Q: The target is methionine--tRNA ligase: MITYDDFKKLELRVAVIKEASFHPDADKLYVLKIDSGGTEKQLVAGIRQHYLPEELIGKQIIIIDNLEPKAVRGIMSNGMLLAASDEDGLSLICPDKPRKPGSTVK

The starting antibody Fv, with heavy (HC) and light (LC) chains each numbered sequentially, is: VH: EVQLEESGPELVRPGTSVKISCKASGYTSIYSIIGWVKQRPGHGFEWIGDISARTGFTTNNEKFRGKAILTADTSSSTAYMQLSSLTSEDSAVYFCARDVTAVGPGAYWGQGTSVTVSS VL: DIVLTQAAFSNPVTLGASASISCRSSKSVVDFPGKSLLYWYLQKPGQSPQLLIYQASNRFSGAPDRFSGSGSGTDFTLRISRVEAEDVGVYYCAQDYDTPITFGGGTKLEIK

Predicted complex (target, then binder):
């Protein structure tokens, strides 16, 4: 079990995908450029089988903005997007209605 | 209740092509990722590639570049693999297998299609 | 390509006893969130493979609860408690960490 204080450690924010390119060394990964409220960040995400690039550009998503940066197959990822998956597919977690990039999630 | 039904056995001549079908059934079959696997005695299982029916995106084993072409038709919920320039090395049982996103590859398998290449 | 190594035969077991099957990966198959992308399949004679264990330790729907998986990184084990006659077949590990997906050579379960 986690506490509310544990949850508050996560900086969940709305971000907008600005660019989506293919990872040079991993077929199922995108390299995404996102705007999380004034600063552009880079994410590496394994959603290529589920989304075309044109579906991603301009899309609002939810990220963990304060995740420790990590190299994913040689490309730095500065945060992590949220997705839900089940037997039938994968769906990005998004605000129900548009919000400002960088908006907090509680 | 996911089922994968492959097309029947093929007896073909060297140098020709064959197209194997894999029909998926189930509520969300149009979202399926269908993989293809070759099985021969002495060579075990070899993954050929997979295709996302929704996006058309394929992931391919370089070993099969130029040999196997993967396609899908979402309106019929059917994935296809075409094998070209057939040789005796292509004689095998070919399985299609469906991924489940939360699980991974090979959650459900077809019954296998035997391809025999003979002079 | 990631090479998965399995012994060709298990130690023979008596019906009702436990069996263990090992799989060693040439490279760590742990993904970014810390899950091992390692899978166990059973191919019974004359049948298609069936998934038993996914992501190293999760039992797939329909797999009997006497099957369990353990291990992380490069060394993995499938355990079968209370082996039954229907468990006879060849057990394969596979990885989905790198393209291409690769399979172990298979381990045949023997009952003495």
């Amino acid at each position: 079990m986690i506490t509310y204080d544990d949850f508050k450690k996560l900086e969940l924010r709305v971000a907008v995908i600005k660019e989506a390119s293919f990872h040079p060394d991993a077929d199922k990964l995108y390299v995404l450029k996102i705007d999380s409220g004034g600063t552009e960040k880079q994410l590496v995400a394994g959603i290529r089988q589920h989304y075309l690039p044109e579906e991603l550009i301009g899309k609002q998503i939810i990220i963990i903005d304060n995740l420790e940066p990590k190299a994913v197959r040689g490309i730095m990822s500065n945060g992590m997007l949220l997705a839900a998956s089940d037997e039938d597919g994968l769906s990005l977690i998004c605000p129900d209605k548009p919000r400002k990039p960088g908006s907090t999630v509680k | 209740e996911v089922q994968l039904e492959e097309s029947g056995p093929e007896l073909v001549r060297p140098g020709t092509s064959v197209k194997i079908s894999c029909k998926a059934s189930g509520y969300t079959s149009i979202y399926s990722i269908i993989g293809w696997v070759k099985q021969r005695p002495g060579h075990g299982f070899e993954w050929i590639g997979d295709i996302s029916a929704r996006t058309g995106f394929t992931t391919n084993n370089e070993k099969f570049r130029g040999k196997a072409i993967l396609t899908a038709d979402t309106s019929s919920s059917t994935a296809y693999m075409q094998l070209s320039s057939l040789t005796s090395e292509d004689s095998a049982v070919y399985f299609c297998a469906r991924d489940v996103t939360a699980v991974g590859p090979g959650a459900y398998w077809g019954q296998g299609t035997s391809v025999t290449v003979s002079s | 390509d990631i090479v998965l190594t399995q012994a060709a035969f298990s130690n023979p077991v008596t019906l009702g006893a436990s069996a263990s099957i090992s799989c060693r990966s040439s490279k760590s198959v742990v993904d970014f969130p810390g899950k091992s992308l390692l899978y166990w399949y059973l191919q019974k004679p004359g049948q298609s493979p069936q998934l038993l264990i996914y992501q190293a330790s999760n039992r797939f729907s329909g797999a009997p609860d006497r099957f369990s998986g353990s291990g992380s990184g490069t060394d993995f084990t499938l355990r079968i408690s209370r082996v039954e006659a229907e468990d006879v077949g060849v057990y394969y590990c596979a990885q989905d960490y790198d393209t291409p997906i690769t399979f172990g050579g298979g381990t045949k379960l023997e009952i003495k």

A: All structures and effects here come from comparing computed models of the interface, not from measurements.

Q: What do HC R98S and LC Y97K do?

A: They score below the starting design, which remains the parent sequence. HC R98 normally hydrogen-bonds to the backbone of target E87, and LC Y97 rests against target R73. The variant cannot be placed reliably, so its contacts are unknown, though lysine beside arginine could be repulsive.

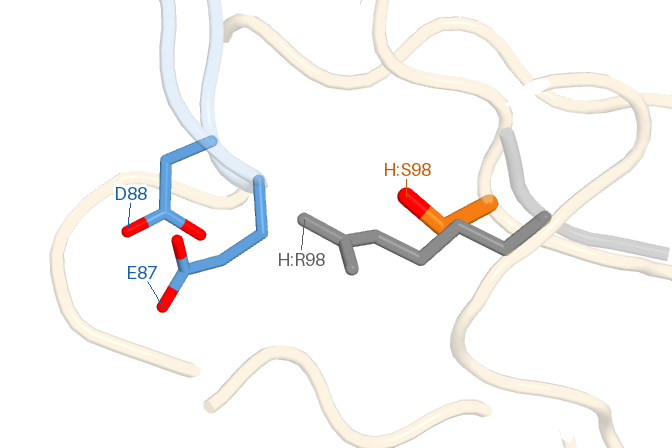
HC R98S near target E87 and D88, with the old side chain gray, the new one orange and target residues blue. Here and below, any dashes link polar atoms that lie close in one sampled model; a bond that most other predictions lack is treated as absent in the text.

Q: How about HC F57L with LC F32Y?

A: Predicted affinity is about level, so neither is kept. Leucine gives up the ring's contacts with target D27, R48 and Q49 for L52. The tyrosine keeps target K70 and adds V72, so a loss and a gain may cancel.

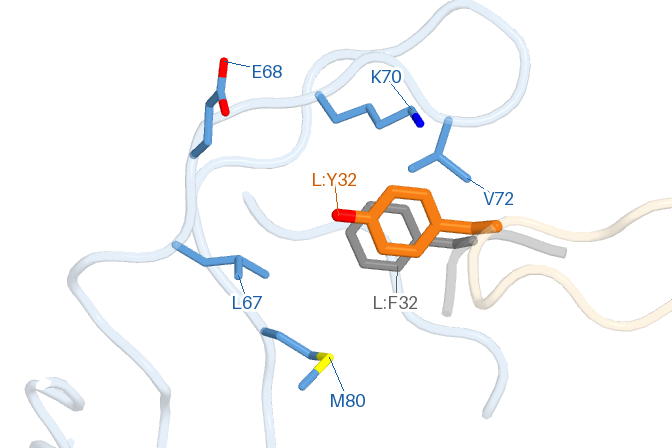
LC F32Y near target K70 and V72.

Q: And HC Y31N with LC D98Q?

A: The modelled interaction hardly changes, and the parent sequence stays. Asparagine only grazes target D88, where tyrosine packed, and glutamine drops the salt bridge to target R73. Both contacts seem dispensable here, although HC S29 may compensate by meeting target D88.

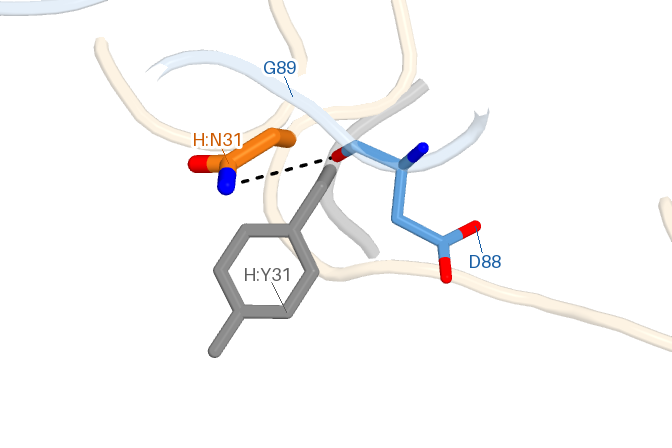
HC Y31N beside target D88 and G89.

Q: What happens with HC V100H and HC T101V?

A: Predicted affinity is higher, and both enter the parent sequence. Histidine lies against target E87, as valine did. HC 101 keeps target H50 but shifts from S85 and L90 to E87, D88 and G89, making backbone hydrogen bonds with D86 and E87. HC A102 also bonds to the target D86 backbone. The gain plausibly comes from pairing the two loops' main chains, though neither substitution is isolated.

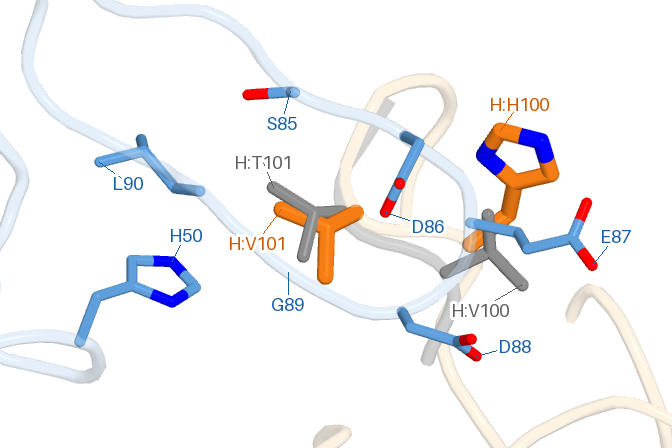
HC V100H and T101V with target H50 and S85 through L90.

Q: From there, what about HC F57L with HC G106L?

A: This step is expected to hurt and is dropped. HC 106 has no lasting target contact either way. HC L57 again trades target D27, R48 and Q49 for L52, while nearby HC T55 loses its bond to the target Q49 backbone. The ring may help seat the whole CDR-H2 loop.

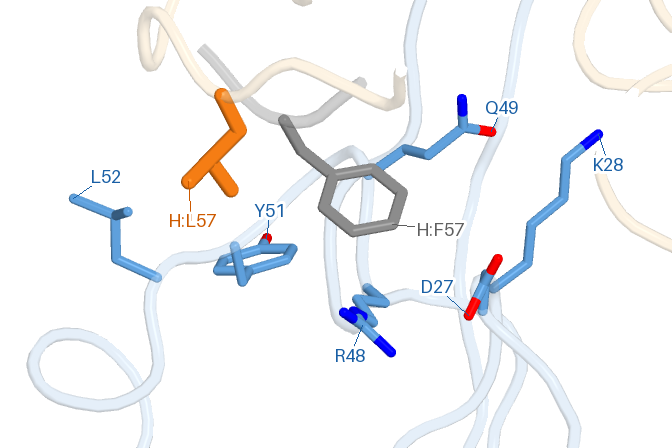
HC F57L among target D27, R48, Q49 and L52.

Q: How do HC R98V and LC D98Y fare?

A: They score far below the parent sequence. Each removes a salt bridge: HC R98 now pairs with target D88, and LC D98 with target R73. No dependable arrangement emerges for the variant. Since the LC bridge was expendable earlier, suspicion falls on losing arginine or adding tyrosine's bulk.

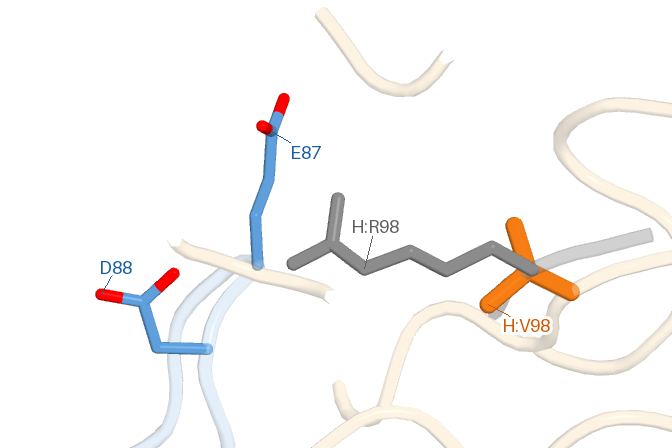
HC R98V near target E87 and D88.

Q: What if HC R98H comes with HC H100K?

A: The modelled interaction gets much weaker. The parent sequence has arginine bridging to target D88 and histidine against target E87, while the new contacts are uncertain. A positive charge at HC 100 apparently cannot stand in for that arrangement.

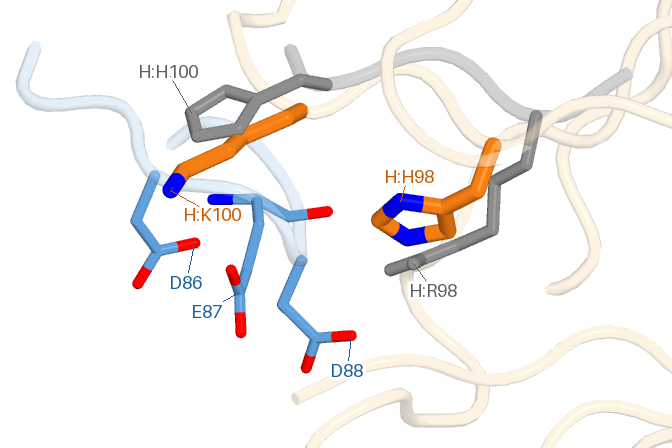
HC R98H and H100K near target D86, E87 and D88.

Q: And HC F57L with LC D98T?

A: Predicted affinity is lower. Leucine moves from target D27, R48 and Q49 to L52, and HC T55 loses contacts with target Q49 and H50. Uncharged LC T98 also forfeits the salt bridge to target R73, so either substitution could contribute.

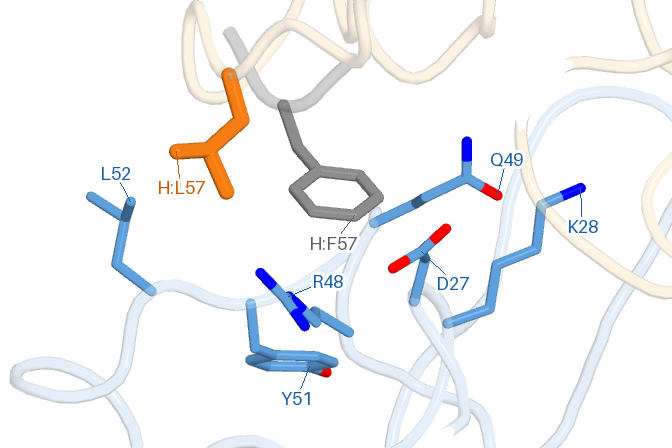
HC F57L with target D27, R48, Q49 and L52.

Q: What do LC D96T and LC Y97F do?

A: They are expected to reduce affinity. Phenylalanine preserves the packing and backbone hydrogen bond to target R73, but threonine loses the salt bridge to target K28. The missing negative charge is the likelier cause.

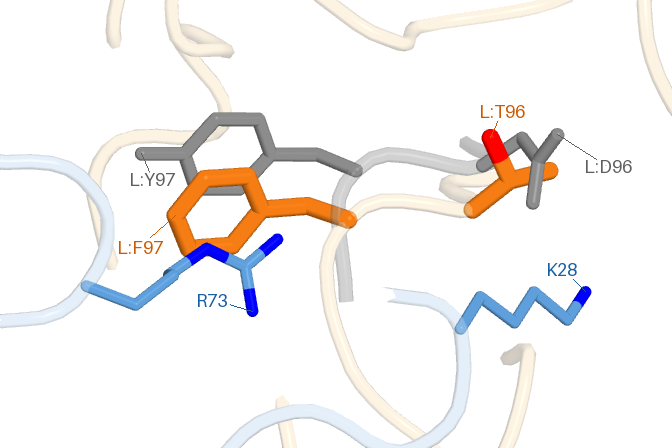
LC D96T and Y97F beside target K28 and R73.

Q: How about HC S32T with HC F57L?

A: The pair scores below the parent sequence. Serine and threonine alike only brush target D88. Leucine just skims target R48, where phenylalanine covered D27, R48 and Q49, suggesting that this surface suits a broad, flat ring.

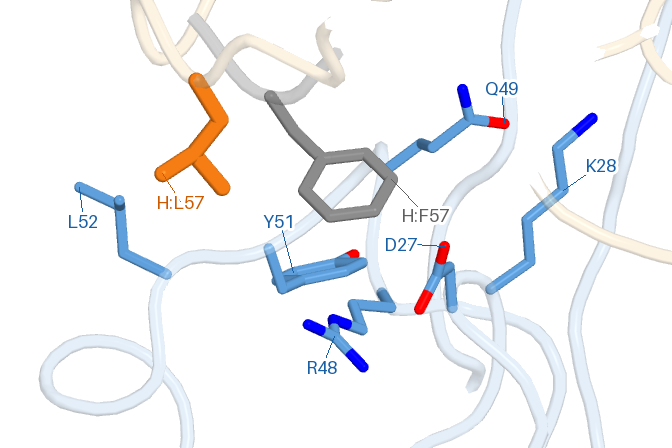
HC F57L facing target D27, R48 and Q49.

Q: And HC S52N with LC Y97F?

A: The modelled interaction gets weaker. Direct contacts explain little: asparagine still bonds to the target Q49 backbone, though without serine's packing, and phenylalanine still holds target R73. Farther away, HC V101 loses its backbone bonds to target D86 and E87, perhaps reflecting a shifted fit.

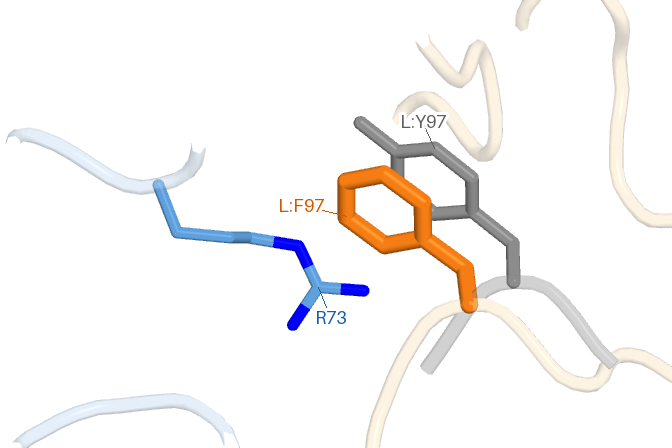
LC Y97F beside target R73.

Q: What comes of LC V30E and LC D31E?

A: They are expected to enhance affinity, and both are carried forward. Neither original residue steadily touches the target, nor does LC E30. LC E31, however, packs against target V72 and R73 and forms a backbone bond with R73. Glutamate's extra length may bring the loop into reach. Elsewhere, HC Y31 gains target D88 and G89, while HC V101 loses target H50 and its bond to D86.

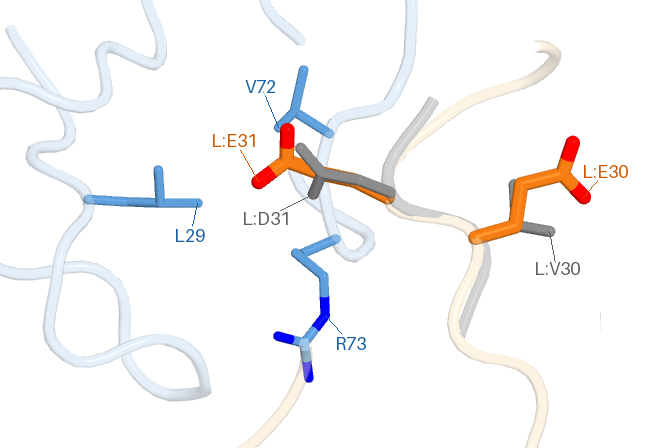
LC V30E and D31E near target L29, V72 and R73, with the old binder laid onto the new pose.

Q: What about HC S32F with LC F32M?

A: Predicted affinity is lower, so both are discarded. Despite its size, HC F32 touches target D88 less than serine does, and neighboring HC Y31 loses its packing, possibly through crowding. LC M32 keeps target V72 but lacks the ring's contact with K70.

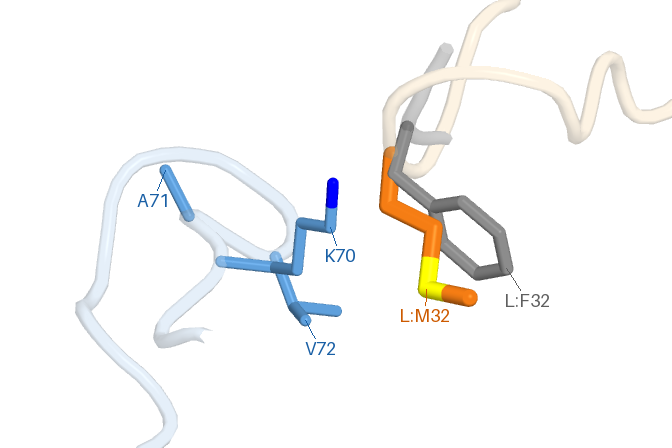
LC F32M near target K70, A71 and V72.

Q: And HC Y31D with HC F57L?

A: This step is expected to hurt. Aspartate keeps target G89 but loses D88, as like-charge repulsion would suggest, and HC T28 lets go of target D86 and D88. Leucine also leaves target R48 and Q49 for L52, so the effects cannot be separated.

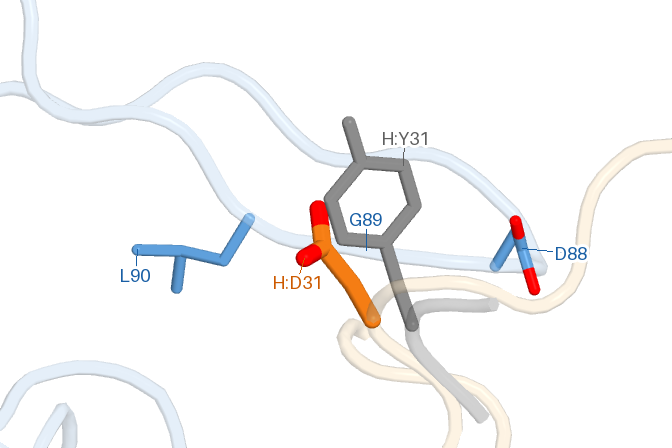
HC Y31D near target D88, G89 and L90.

Q: How do HC S52A and LC F32Y fare?

A: They score above the parent sequence and become part of it. Alanine exchanges a hydrogen bond to the target Q49 backbone for packing against that residue, and HC T55 gains target Y51. Tyrosine covers target K70 and V72, as phenylalanine did. A smaller HC 52 may let its loop settle closer, but the contacts don't establish which substitution matters.

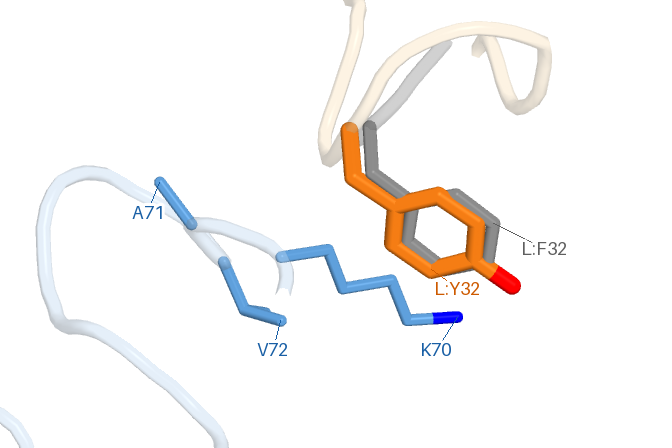
LC F32Y beside target K70, A71 and V72.

Q: What happens with HC T55N and LC Y97D?

A: Predicted affinity is far lower. Threonine bonds to the target Q49 backbone and nestles against H50, Y51 and L52, while tyrosine packs against and bonds to target R73. The variant has no trustworthy placement, but both replacements offer less nonpolar surface for such packing.

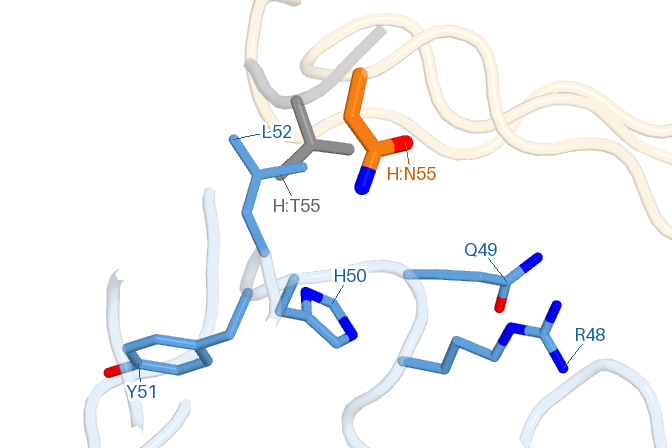
HC T55N with target R48 through L52.

Q: And HC R98F with HC Y108F?

A: They are expected to reduce affinity sharply. HC F98 touches target E87 and D88 but cannot form arginine's salt bridge, while HC 108 loses only a glancing contact with target E87. HC T28 also comes away from target D86 and D88. This acidic loop seems to need charge more than bulk.

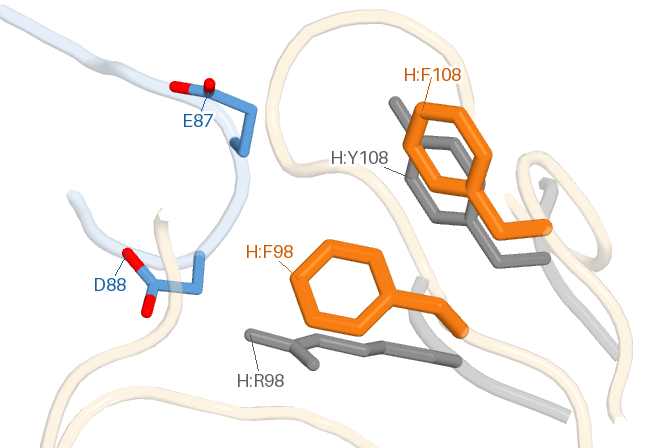
HC R98F and Y108F near target E87 and D88.

Q: What about HC F57Y with HC H100V?

A: The modelled interaction gets weaker. Tyrosine retains target R48 and Q49 and adds a hydrogen bond to the D27 backbone, and valine meets target E87 as histidine does. These contacts don't explain the decline, though HC T28 losing its bond to target D88 may contribute.

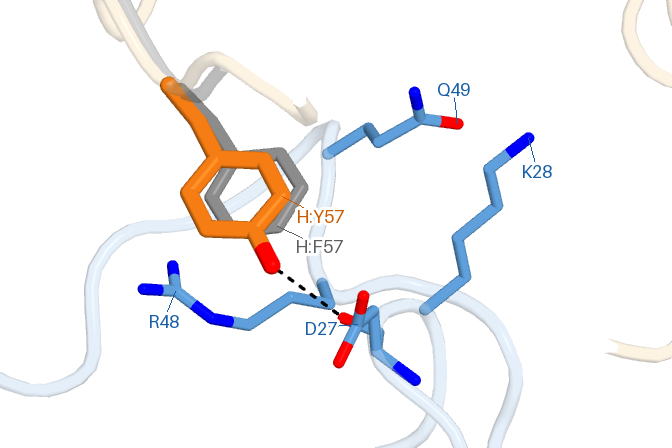
HC F57Y near target D27, K28, R48 and Q49.

Q: Which design comes out best overall?

A: The one carrying HC S52A, V100H and T101V with LC V30E, D31E and F32Y. It scores far above the start, with a confidently predicted interface: VH: EVQLEESGPELVRPGTSVKISCKASGYTSIYSIIGWVKQRPGHGFEWIGDIAARTGFTTNNEKFRGKAILTADTSSSTAYMQLSSLTSEDSAVYFCARDHVAVGPGAYWGQGTSVTVSS VL: DIVLTQAAFSNPVTLGASASISCRSSKSVEEYPGKSLLYWYLQKPGQSPQLLIYQASNRFSGAPDRFSGSGSGTDFTLRISRVEAEDVGVYYCAQDYDTPITFGGGTKLEIK

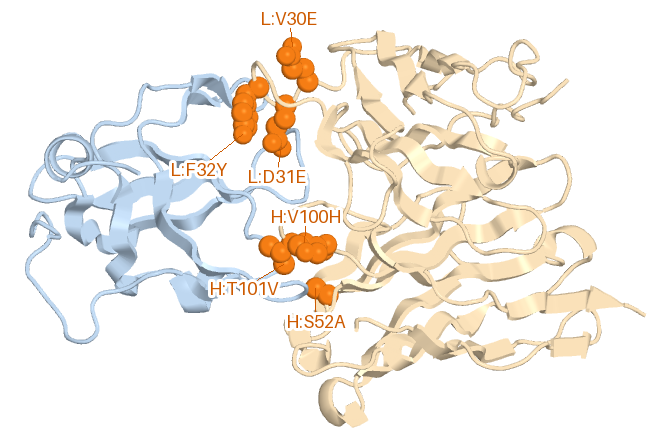
The final complex, with the target pale blue, the binder pale orange and side chains that differ from the start as orange spheres.

Q: What does this target want from a binder?

A: Substitutions come in pairs here, so individual roles are inferred. At the target's acidic D86 to D88 loop, the predictions favor arginine at HC 98, since every step replacing it scores lower, together with HC H100 and V101 for packing and backbone pairing.

Along target R48 to L52, they favor a small residue at HC 52, threonine at HC 55 and phenylalanine at HC 57, where leucine at best breaks even. At target K70 to R73, they favor glutamate at LC 31 and aromatic rings at LC 32 and 97. Target K28 appears to want an acid at LC 96, whereas the salt bridge from LC D98 looks less essential.

The predictions argue against bulk at HC 32, an acid at HC 31 beside target D88, and charged replacements for the ring at LC 97.